User: The target is a DUF3888 domain-containing protein from Bacillaceae: MKKLLVLLMGFMIFSNGHYTYAKTKTKAERVDGYFTTEDILFSIFEPKLNKIVHDQYGKEMIVNPMKVEDVAIMQKQTGKDSYNGWYEVKLSILVGEPDGDTFTDTVILEVDAPNIGGTAPRLKSEKVNGLEIKLVKYFKGS
The starting design is a 69-residue minibinder: GITVTGKAVDDPARGVVLIEAVAIDAQGRRARLASPLKKDPRNPPKTEREADRQVYLHMRAVERYLAAQ

Folding the sequences together gives this model.
Amino acid sequence: MKKLLVLLMGFMIFSNGHYTYAKTKTKAERVDGYFTTEDILFSIFEPKLNKIVHDQYGKEMIVNPMKVEDVAIMQKQTGKDSYNGWYEVKLSILVGEPDGDTFTDTVILEVDAPNIGGTAPRLKSEKVNGLEIKLVKYFKGS
Amino acid sequence: GITVTGKAVDDPARGVVLIEAVAIDAQGRRARLASPLKKDPRNPPKTEREADRQVYLHMRAVERYLAAQ
């Protein structure tokens, strides 16, 4: 049995009637649907993932993160009773050629942020702590 | 503008729902993303919810790609 669901980006649909979606009120509206905390993480990761995928394929690709497969906390001792902590995140991502094939790739990212990991900035460090997302490993799929 | 369409089509022989999104811009450039979604036969409503989410996210991905060109 085939189930066809056609979604048209509704911004243009709503402008065709007497109803002007954002014209008279400008307030934010909730998108109906099922969304997850993974979707928040994916939007944060997207700029870096686009760069990583571009480097792996040598060109711009369609990138859509799909699933957080695993999260680990990593730690490294930096002094006698001092530790740095960060996350390692394993993702499944879709990578598409513009009008071609889609691949399922796996990406392992290092994610380090003082505000996320609960690690206070080092008082003697000149570095400004921010969100750091680094490629650890990339696995091309099929 | 950019026109975006998406669909979810059952493939019972493979036990998946096939998710596809296509975007076309005013210059006729196309972007397409497609993938299978594994069905959970014990919980069909959860599969349908996930398929709807995947169609939406595929549609956003193809739109985002074209908007950046």
């Amino acid at each position: 049995m085939k189930k066809l669901l056609v979604l048209l980006m509704g911004f243009m649909i709503f402008s065709n009637g007497h109803y002007t979606y954002a014209k008279t009120k400008t307030k934010a509206e909730r998108v109906d649907g099922y969304f997850t905390t993974e979707d928040i993480l994916f939007s944060i990761f997207e700029p870096k993932l686009n760069k990583i995928v571009h480097d792996q394929y040598g060109k711009e690709m369609i990138v859509n993160p799909m699933k957080v497969e695993d999260v680990a906390i990593m730690q490294k001792q930096t002094g006698k009773d001092s530790y740095n902590g960060w996350y390692e995140v394993k993702l499944s991502i879709l990578v598409g050629e513009p009008d071609g094939d889609t691949f399922t790739d796996t990406v392992i990212l290092e994610v380090d942020a003082p505000n996320i990991g609960g690690t206070a900035p080092r008082l003697k460090s000149e570095k400004v702590n921010g969100l750091e997302i680094k490629l650890v490993k990339y696995f091309k799929g099929s | 503008g950019i026109t975006v369409t998406g669909k979810a089509v059952d493939d019972p022989a493979r036990g998946v729902v096939l998710i596809e999104a296509v975007a076309i811009d005013a210059q006729g450039r196309r972007a397409r993303l497609a993938s299978p979604l594994k069905k959970d036969p014990r919980n069909p409503p959860k599969t349908e919810r996930e398929a709807d989410r995947q169609v939406y996210l595929h549609m956003r991905a193809v739109e985002r790609y074209l908007a950046a060109q």
Where do they meet?

Advisor: The binder's helix and third strand cover a target surface that mixes hydrophobic residues (Y34, F35, I62, M66, L94, P98) with acidic ones (D39, E46, E60, D99). Every verdict on binding here comes from scoring a predicted structure, so neither is measured.

User: What does the substitution A68R do?

Advisor: Binder A68, at the helix's end, has no stable contact. The variant is computed to be favorable and becomes the working design. R68 packs against and hydrogen-bonds to target N50, forms a salt bridge with E60 and hydrogen-bonds to the M61 backbone. Arginine's length and charge probably engage polar groups beyond alanine's reach.

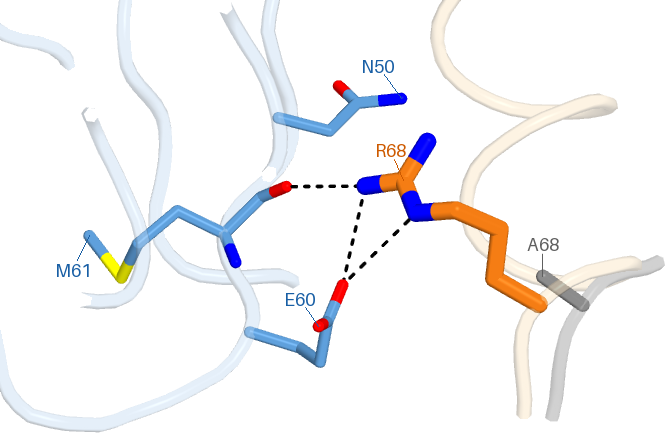
A68R is shown with the old side chain gray, the new one orange, and target N50, E60 and M61 blue. The close-ups each come from a single predicted structure, whose polar contacts are dashed; the text counts only contacts that most of the models share.

User: What about V62F with Y65F?

Advisor: On the binder helix, V62 touches target I62, while Y65 rests against E60, M61, I62 and P98. The pair is inferior by the score. Those contacts persist and F62 adds target P98, but the binder shifts, losing its salt bridge to D99 and backbone hydrogen bond to P98. Either added bulk or the missing hydroxyl could be responsible.

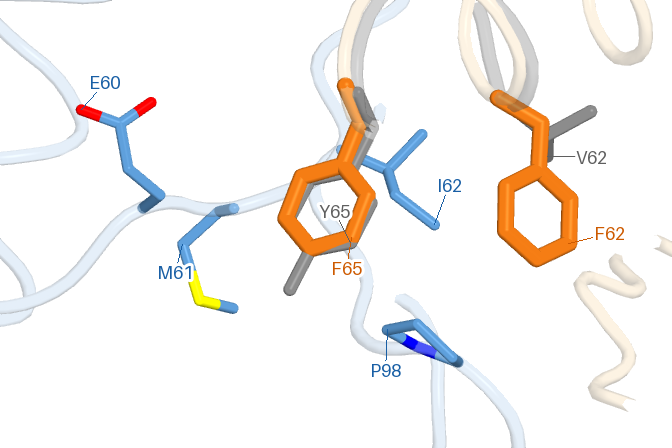
V62F and Y65F are shown with target E60, M61, I62 and P98.

User: And G6L, in the first strand?

Advisor: Binder G6 only grazes target L5. Leucine is computed to be strongly unfavorable. It meets target M12 in a shifted pose, and binder H58 loses a hydrogen bond to target N64. Making room for a side chain may disturb the fit elsewhere.

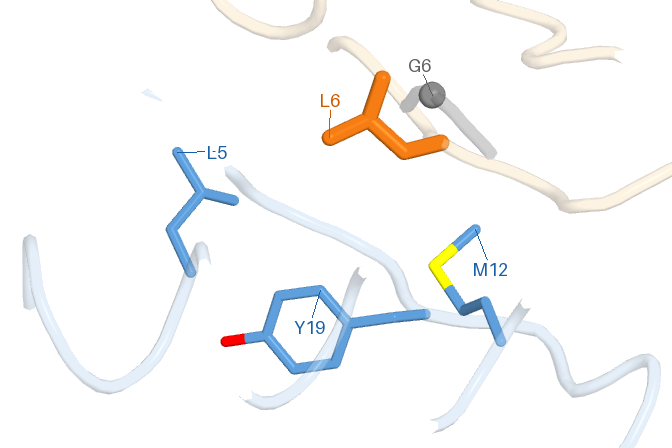
G6L is shown with target L5, M12 and Y19, the old binder overlaid on the new pose.

User: How does Y65L fare?

Advisor: Binder Y65 lies against target E60, M61, I62 and P98. This variant is far inferior by the score, and the binder cannot be placed reliably. A broad aromatic ring probably covers this patch in a way that leucine cannot.

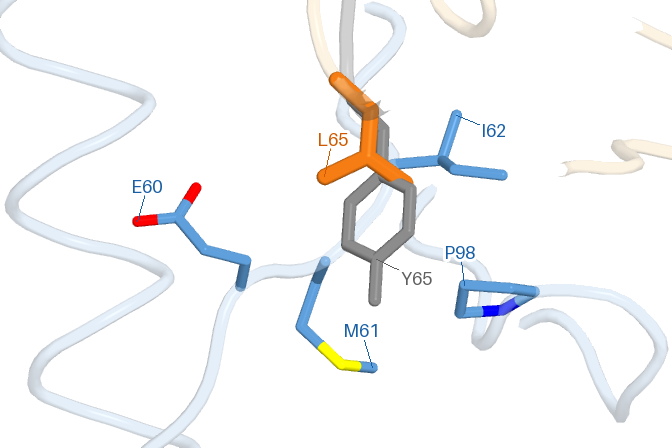
Y65L appears beside target E60, M61, I62 and P98.

User: What happens with I2F?

Advisor: Binder I2, in a loop, brushes target F11. The score is about level, so isoleucine stays. F2 contacts target L4, and the shifted third strand exchanges some contacts around P98, D99 and T102 for others, changes that may cancel out.

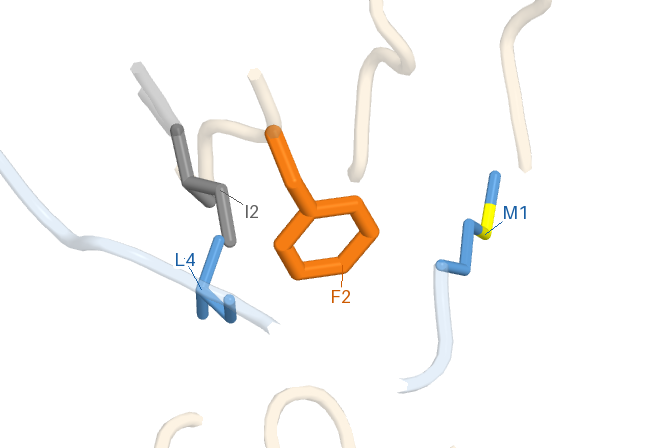
I2F is shown with target M1 and L4, the old binder overlaid on the new pose.

User: And A61G together with E63F?

Advisor: In the binder helix, A61 sits against target N64, and E63 has no regular partner. The combination is computed to be highly unfavorable. The binder adopts a different pose, with G61 skimming target I62 and V63 and F63 unengaged. Glycine may loosen the helix and remove close packing, though its effect cannot be separated from phenylalanine's.

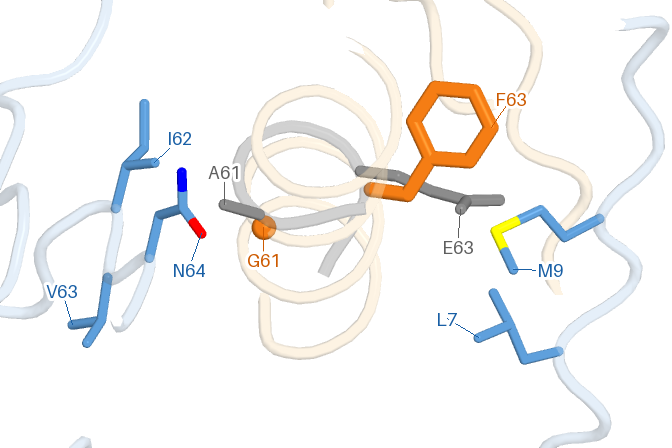
A61G and E63F appear with target L7, M9, I62, V63 and N64.

User: What does V55M do?

Advisor: Binder V55, on the helix, contacts target L5. Methionine is computed to be roughly neutral and is not kept. It reaches target Y19 as the pose shifts, while binder H58 trades its hydrogen bond to target N64 for packing against L94, possibly an even exchange.

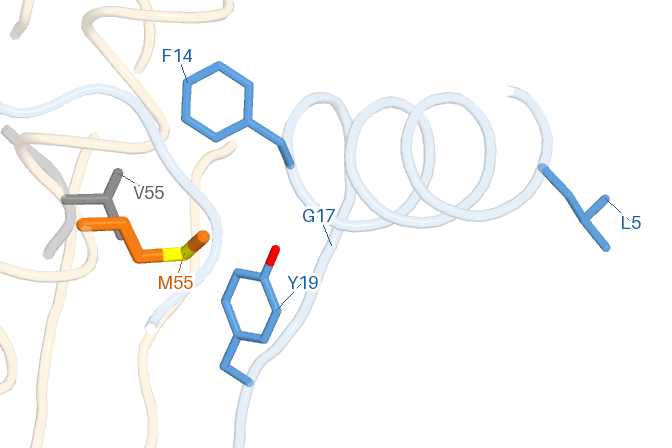
V55M is drawn with target L5, F14, G17 and Y19.

User: How about A31L plus D52Y?

Advisor: Binder A31, in the third strand, lightly touches target I62 and P98, and D52, in the helix, grazes target K3. By the score, this variant is much inferior. No dependable pose emerges. Both side chains grow, so crowding is plausible, but the original light contacts do not identify a cause.

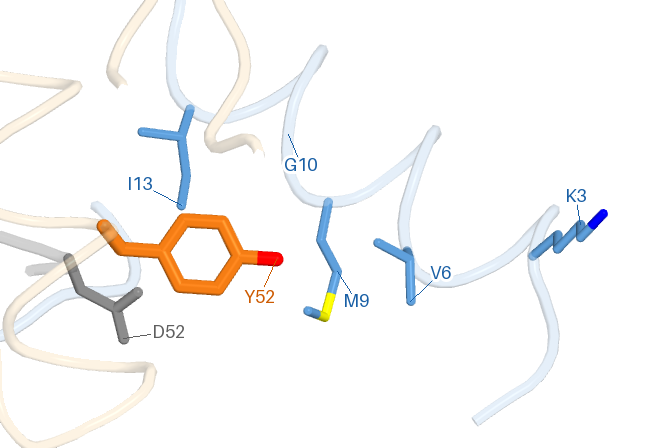
D52Y is drawn with target K3, V6, M9, G10 and I13.

User: And A31I with R68E?

Advisor: Binder A31 skims target I62 and P98, while R68 engages N50, E60 and the M61 backbone. The pair is computed to be very unfavorable, leaving the binder's placement uncertain. Glutamate would put negative charge near target E60 and likely forfeit arginine's bonds, although isoleucine may also contribute.

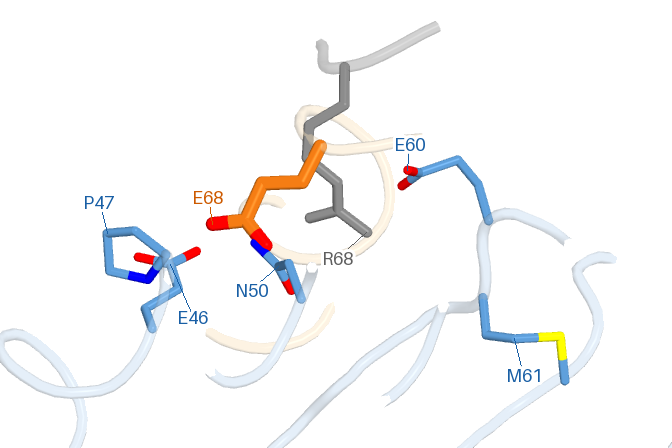
R68E is overlaid on the earlier pose, near target N50, E60 and M61.

User: What comes of R32M?

Advisor: Binder R32, in the third strand, makes a backbone-to-backbone hydrogen bond with target P98. The score hardly moves, and arginine stays. M32 keeps that bond, which needs no particular side chain and may explain the tolerance. The shifted binder gains packing at target L94 but loses contacts with D99, T102 and M66.

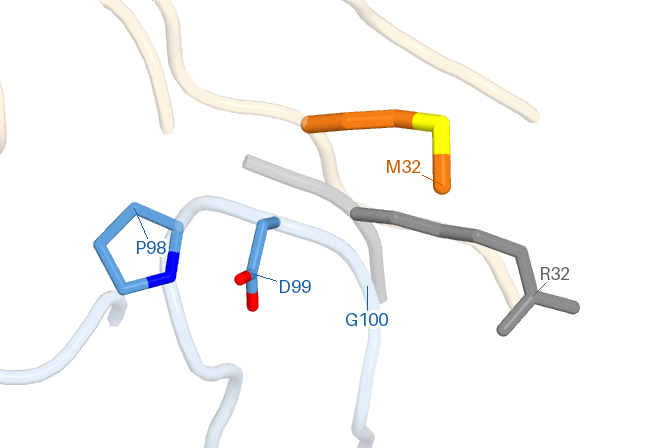
R32M appears beside target P98, D99 and G100.

User: What about D10M and S35I together?

Advisor: Binder D10, in the first strand, touches target M1 and hydrogen-bonds to its backbone. Binder S35, in the third, sits against target L94. The variant is far inferior by the score and has no trustworthy pose. Losing the hydrogen bond or crowding L94 with a branched side chain could each explain this.

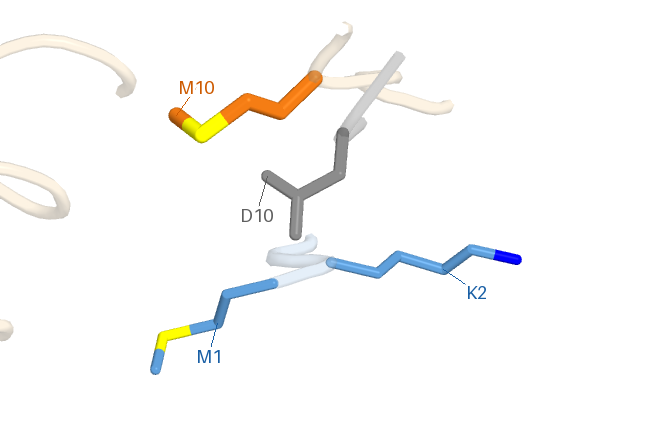
D10M is overlaid on the earlier pose, with target M1 and K2.

User: And R64L?

Advisor: From the binder helix, R64 lies against target E46 and forms a salt bridge with it. Leucine is computed to be sharply unfavorable, and the prediction settles on no clear arrangement. A shorter, uncharged side chain cannot pair with glutamate, which suggests this salt bridge is an anchor.

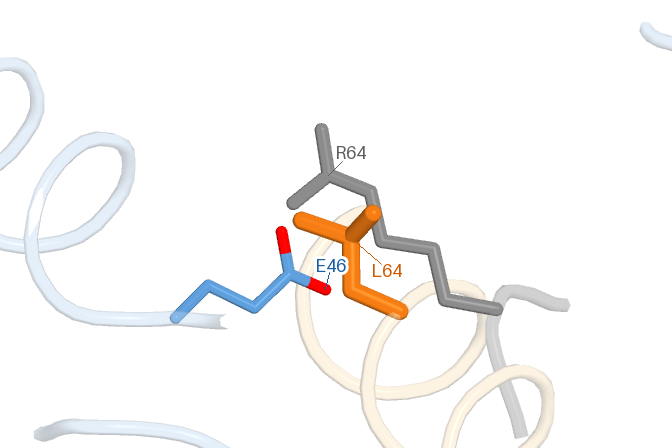
R64L is overlaid on the earlier pose, beside target E46.

User: How does L57F compare?

Advisor: Binder L57, on the helix, just reaches target D39 and N64. The variant roughly ties with the working design and is set aside. F57 packs against target F35 and D39, but a nonpolar ring beside a carboxylate may offer little net benefit.

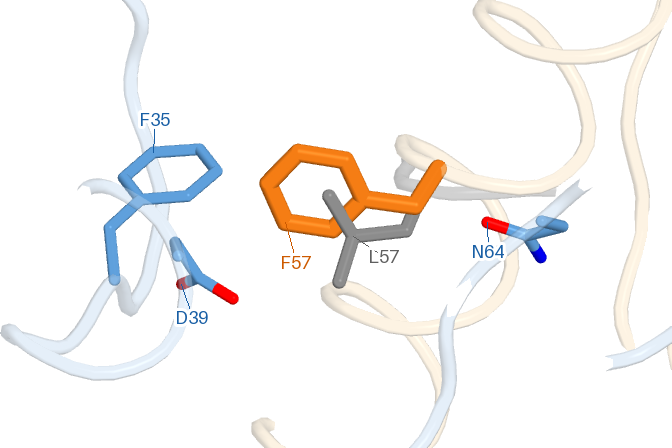
L57F is shown with target F35, D39 and N64.

User: What of A31Y with H58N?

Advisor: Binder A31 brushes target I62 and P98, and H58, on the helix, hydrogen-bonds to target N64. Together the substitutions are computed to be strongly unfavorable, with no reliable pose. Asparagine may miss histidine's bond, or tyrosine may not fit. All three larger residues at position 31 accompany steep losses, but always alongside another substitution.

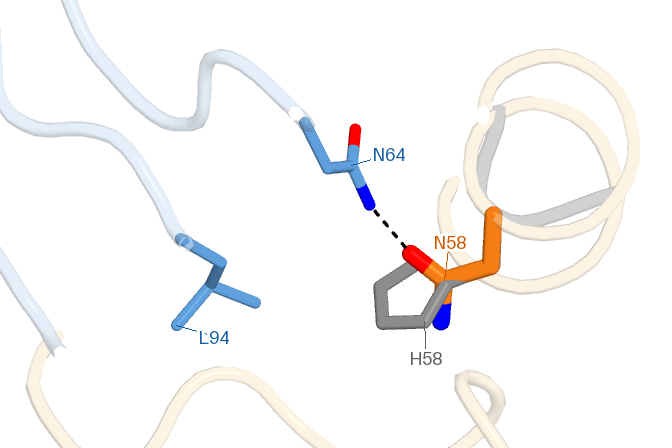
H58N is drawn with target N64 and L94.

User: And V4I?

Advisor: Binder V4, in the first strand, has only glancing contact with target V6. The score is essentially unchanged, so valine remains. The pose shifts and I4 finds no consistent partner, suggesting that this position contributes little to the interface.

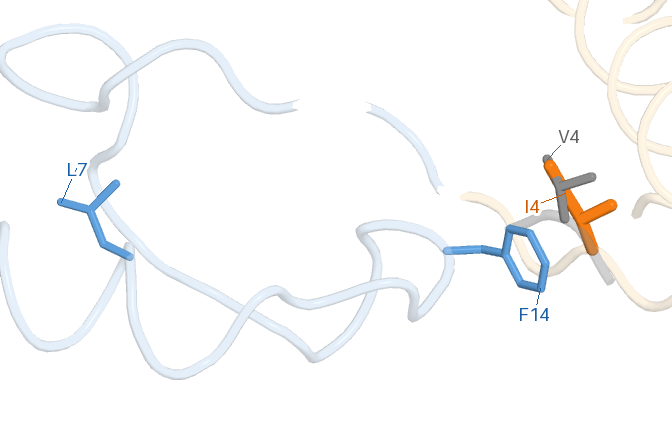
V4I appears with target L7 and F14.

User: What happens with I2R plus L57R?

Advisor: Binder I2 grazes target F11, and L57 lightly touches D39 and N64. This variant is superior by the score, and both substitutions enter the working design. In a shifted pose, R57 forms a salt bridge with target D39, packs against F42, and hydrogen-bonds to N64 and the P65 backbone. Binder R2 has no lasting contact. Arginine at 57 plausibly suits these polar groups better than leucine or phenylalanine does, though no variant isolates its contribution.

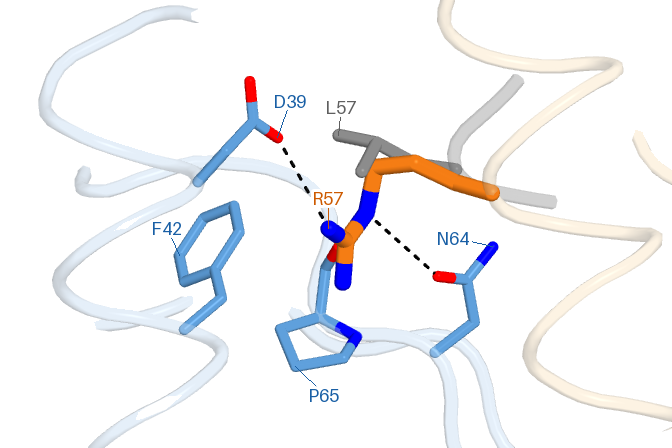
L57R is shown with target D39, F42, N64 and P65.

User: How about A34P?

Advisor: Binder A34, in the third strand, skims target L94 and T102. Proline is computed to be highly unfavorable, and the binder's position becomes uncertain. Its ring restricts the backbone and removes an amide hydrogen, probably distorting a strand that lies along the target.

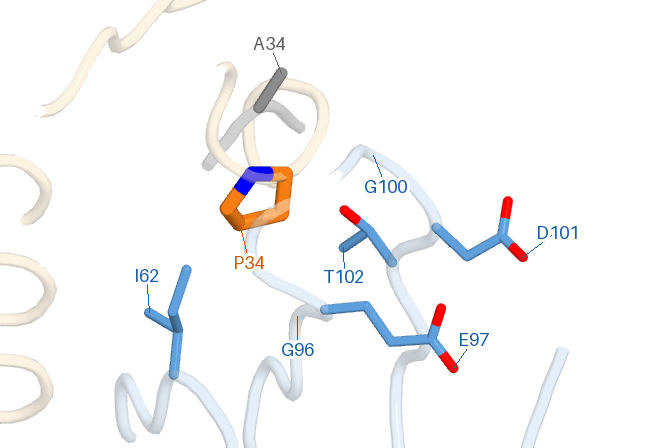
A34P is overlaid on the earlier pose, near target I62, G96 and T102.

User: What does Y56R do?

Advisor: Binder Y56, on the helix, rests against target V31. By the score, arginine is far inferior, and no well-defined pose results. Lost aromatic packing might matter in this particular sequence, but there are no new contacts to judge by.

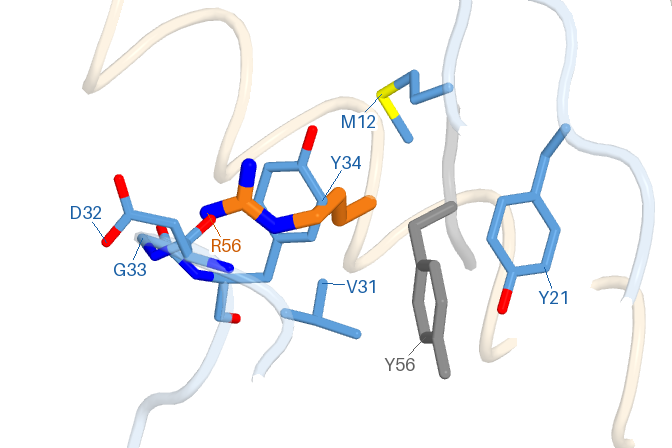
Y56R is overlaid on the earlier pose, near target V31, D32, G33 and Y34.

User: And Y56R combined with R42D?

Advisor: Binder Y56 touches target V31, while R42, in a binder loop, has no stable contact. The pair is computed to be favorable and joins the working design. R56 hydrogen-bonds to the backbone of target Y34 and packs against F35. As the pose shifts, binder R60 gains a salt bridge to target E46, R53 meets T36, and H58 moves from L94 to M66.

Because Y56R alone fares so badly, R42D makes the difference in this setting, yet D42 has no steady target partner, so its contacts do not explain why. It may alter the loop or the charge balance of an arginine-rich binder.

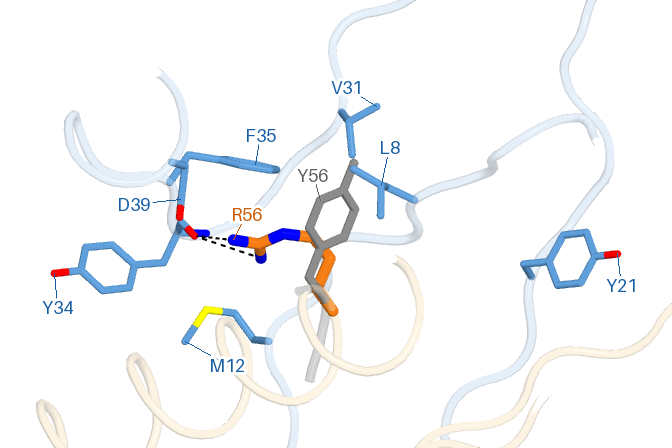
Y56R is drawn with target V31, Y34, F35 and D39.

User: Which design is best overall?

Advisor: The one carrying I2R, R42D, Y56R, L57R and A68R: GRTVTGKAVDDPARGVVLIEAVAIDAQGRRARLASPLKKDPDNPPKTEREADRQVRRHMRAVERYLARQ
It is far superior to the start by the score, and its interface is predicted with confidence.

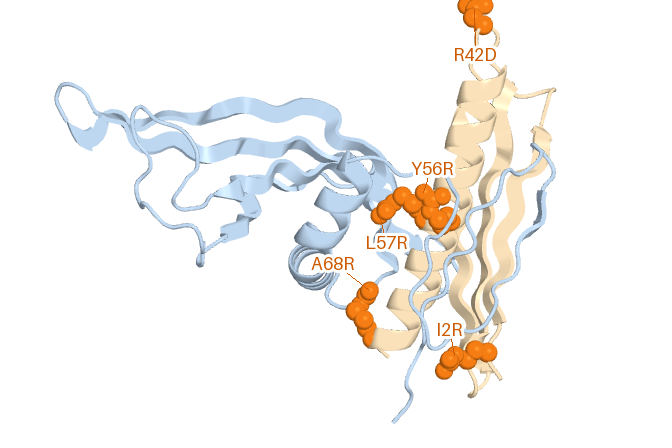
The whole final complex shows the target pale blue, the binder pale orange, and side chains that differ from the start as orange spheres.

User: What does this target want from a binder?

Advisor: The predictions favor a helix that presents arginines to the target's acids: binder R53 to E38 and D39, R57 to D39, R60 and R64 to E46, and R68 to E60. Binder R56 is favored only alongside D42.

They also favor close packing on the target's strands and nearby loops, with aromatic binder Y65 over target I62 and P98, compact A61 and V62 against N64 and I62, and H58 hydrogen-bonding to N64. In the binder's third strand, hydrophobic L33 covers target I62 and L94, R30 pairs with D99, and position 32 bonds through its backbone.

They argue against leucine at binder positions 64 or 65 and proline at 34. Less certainly, since these come in paired substitutions, they disfavor bulk at 31, glycine at 61 and negative charge at 68. Near the binder's N-terminus, larger hydrophobic side chains bring no predicted gain at 2 or 4 and a large loss at 6.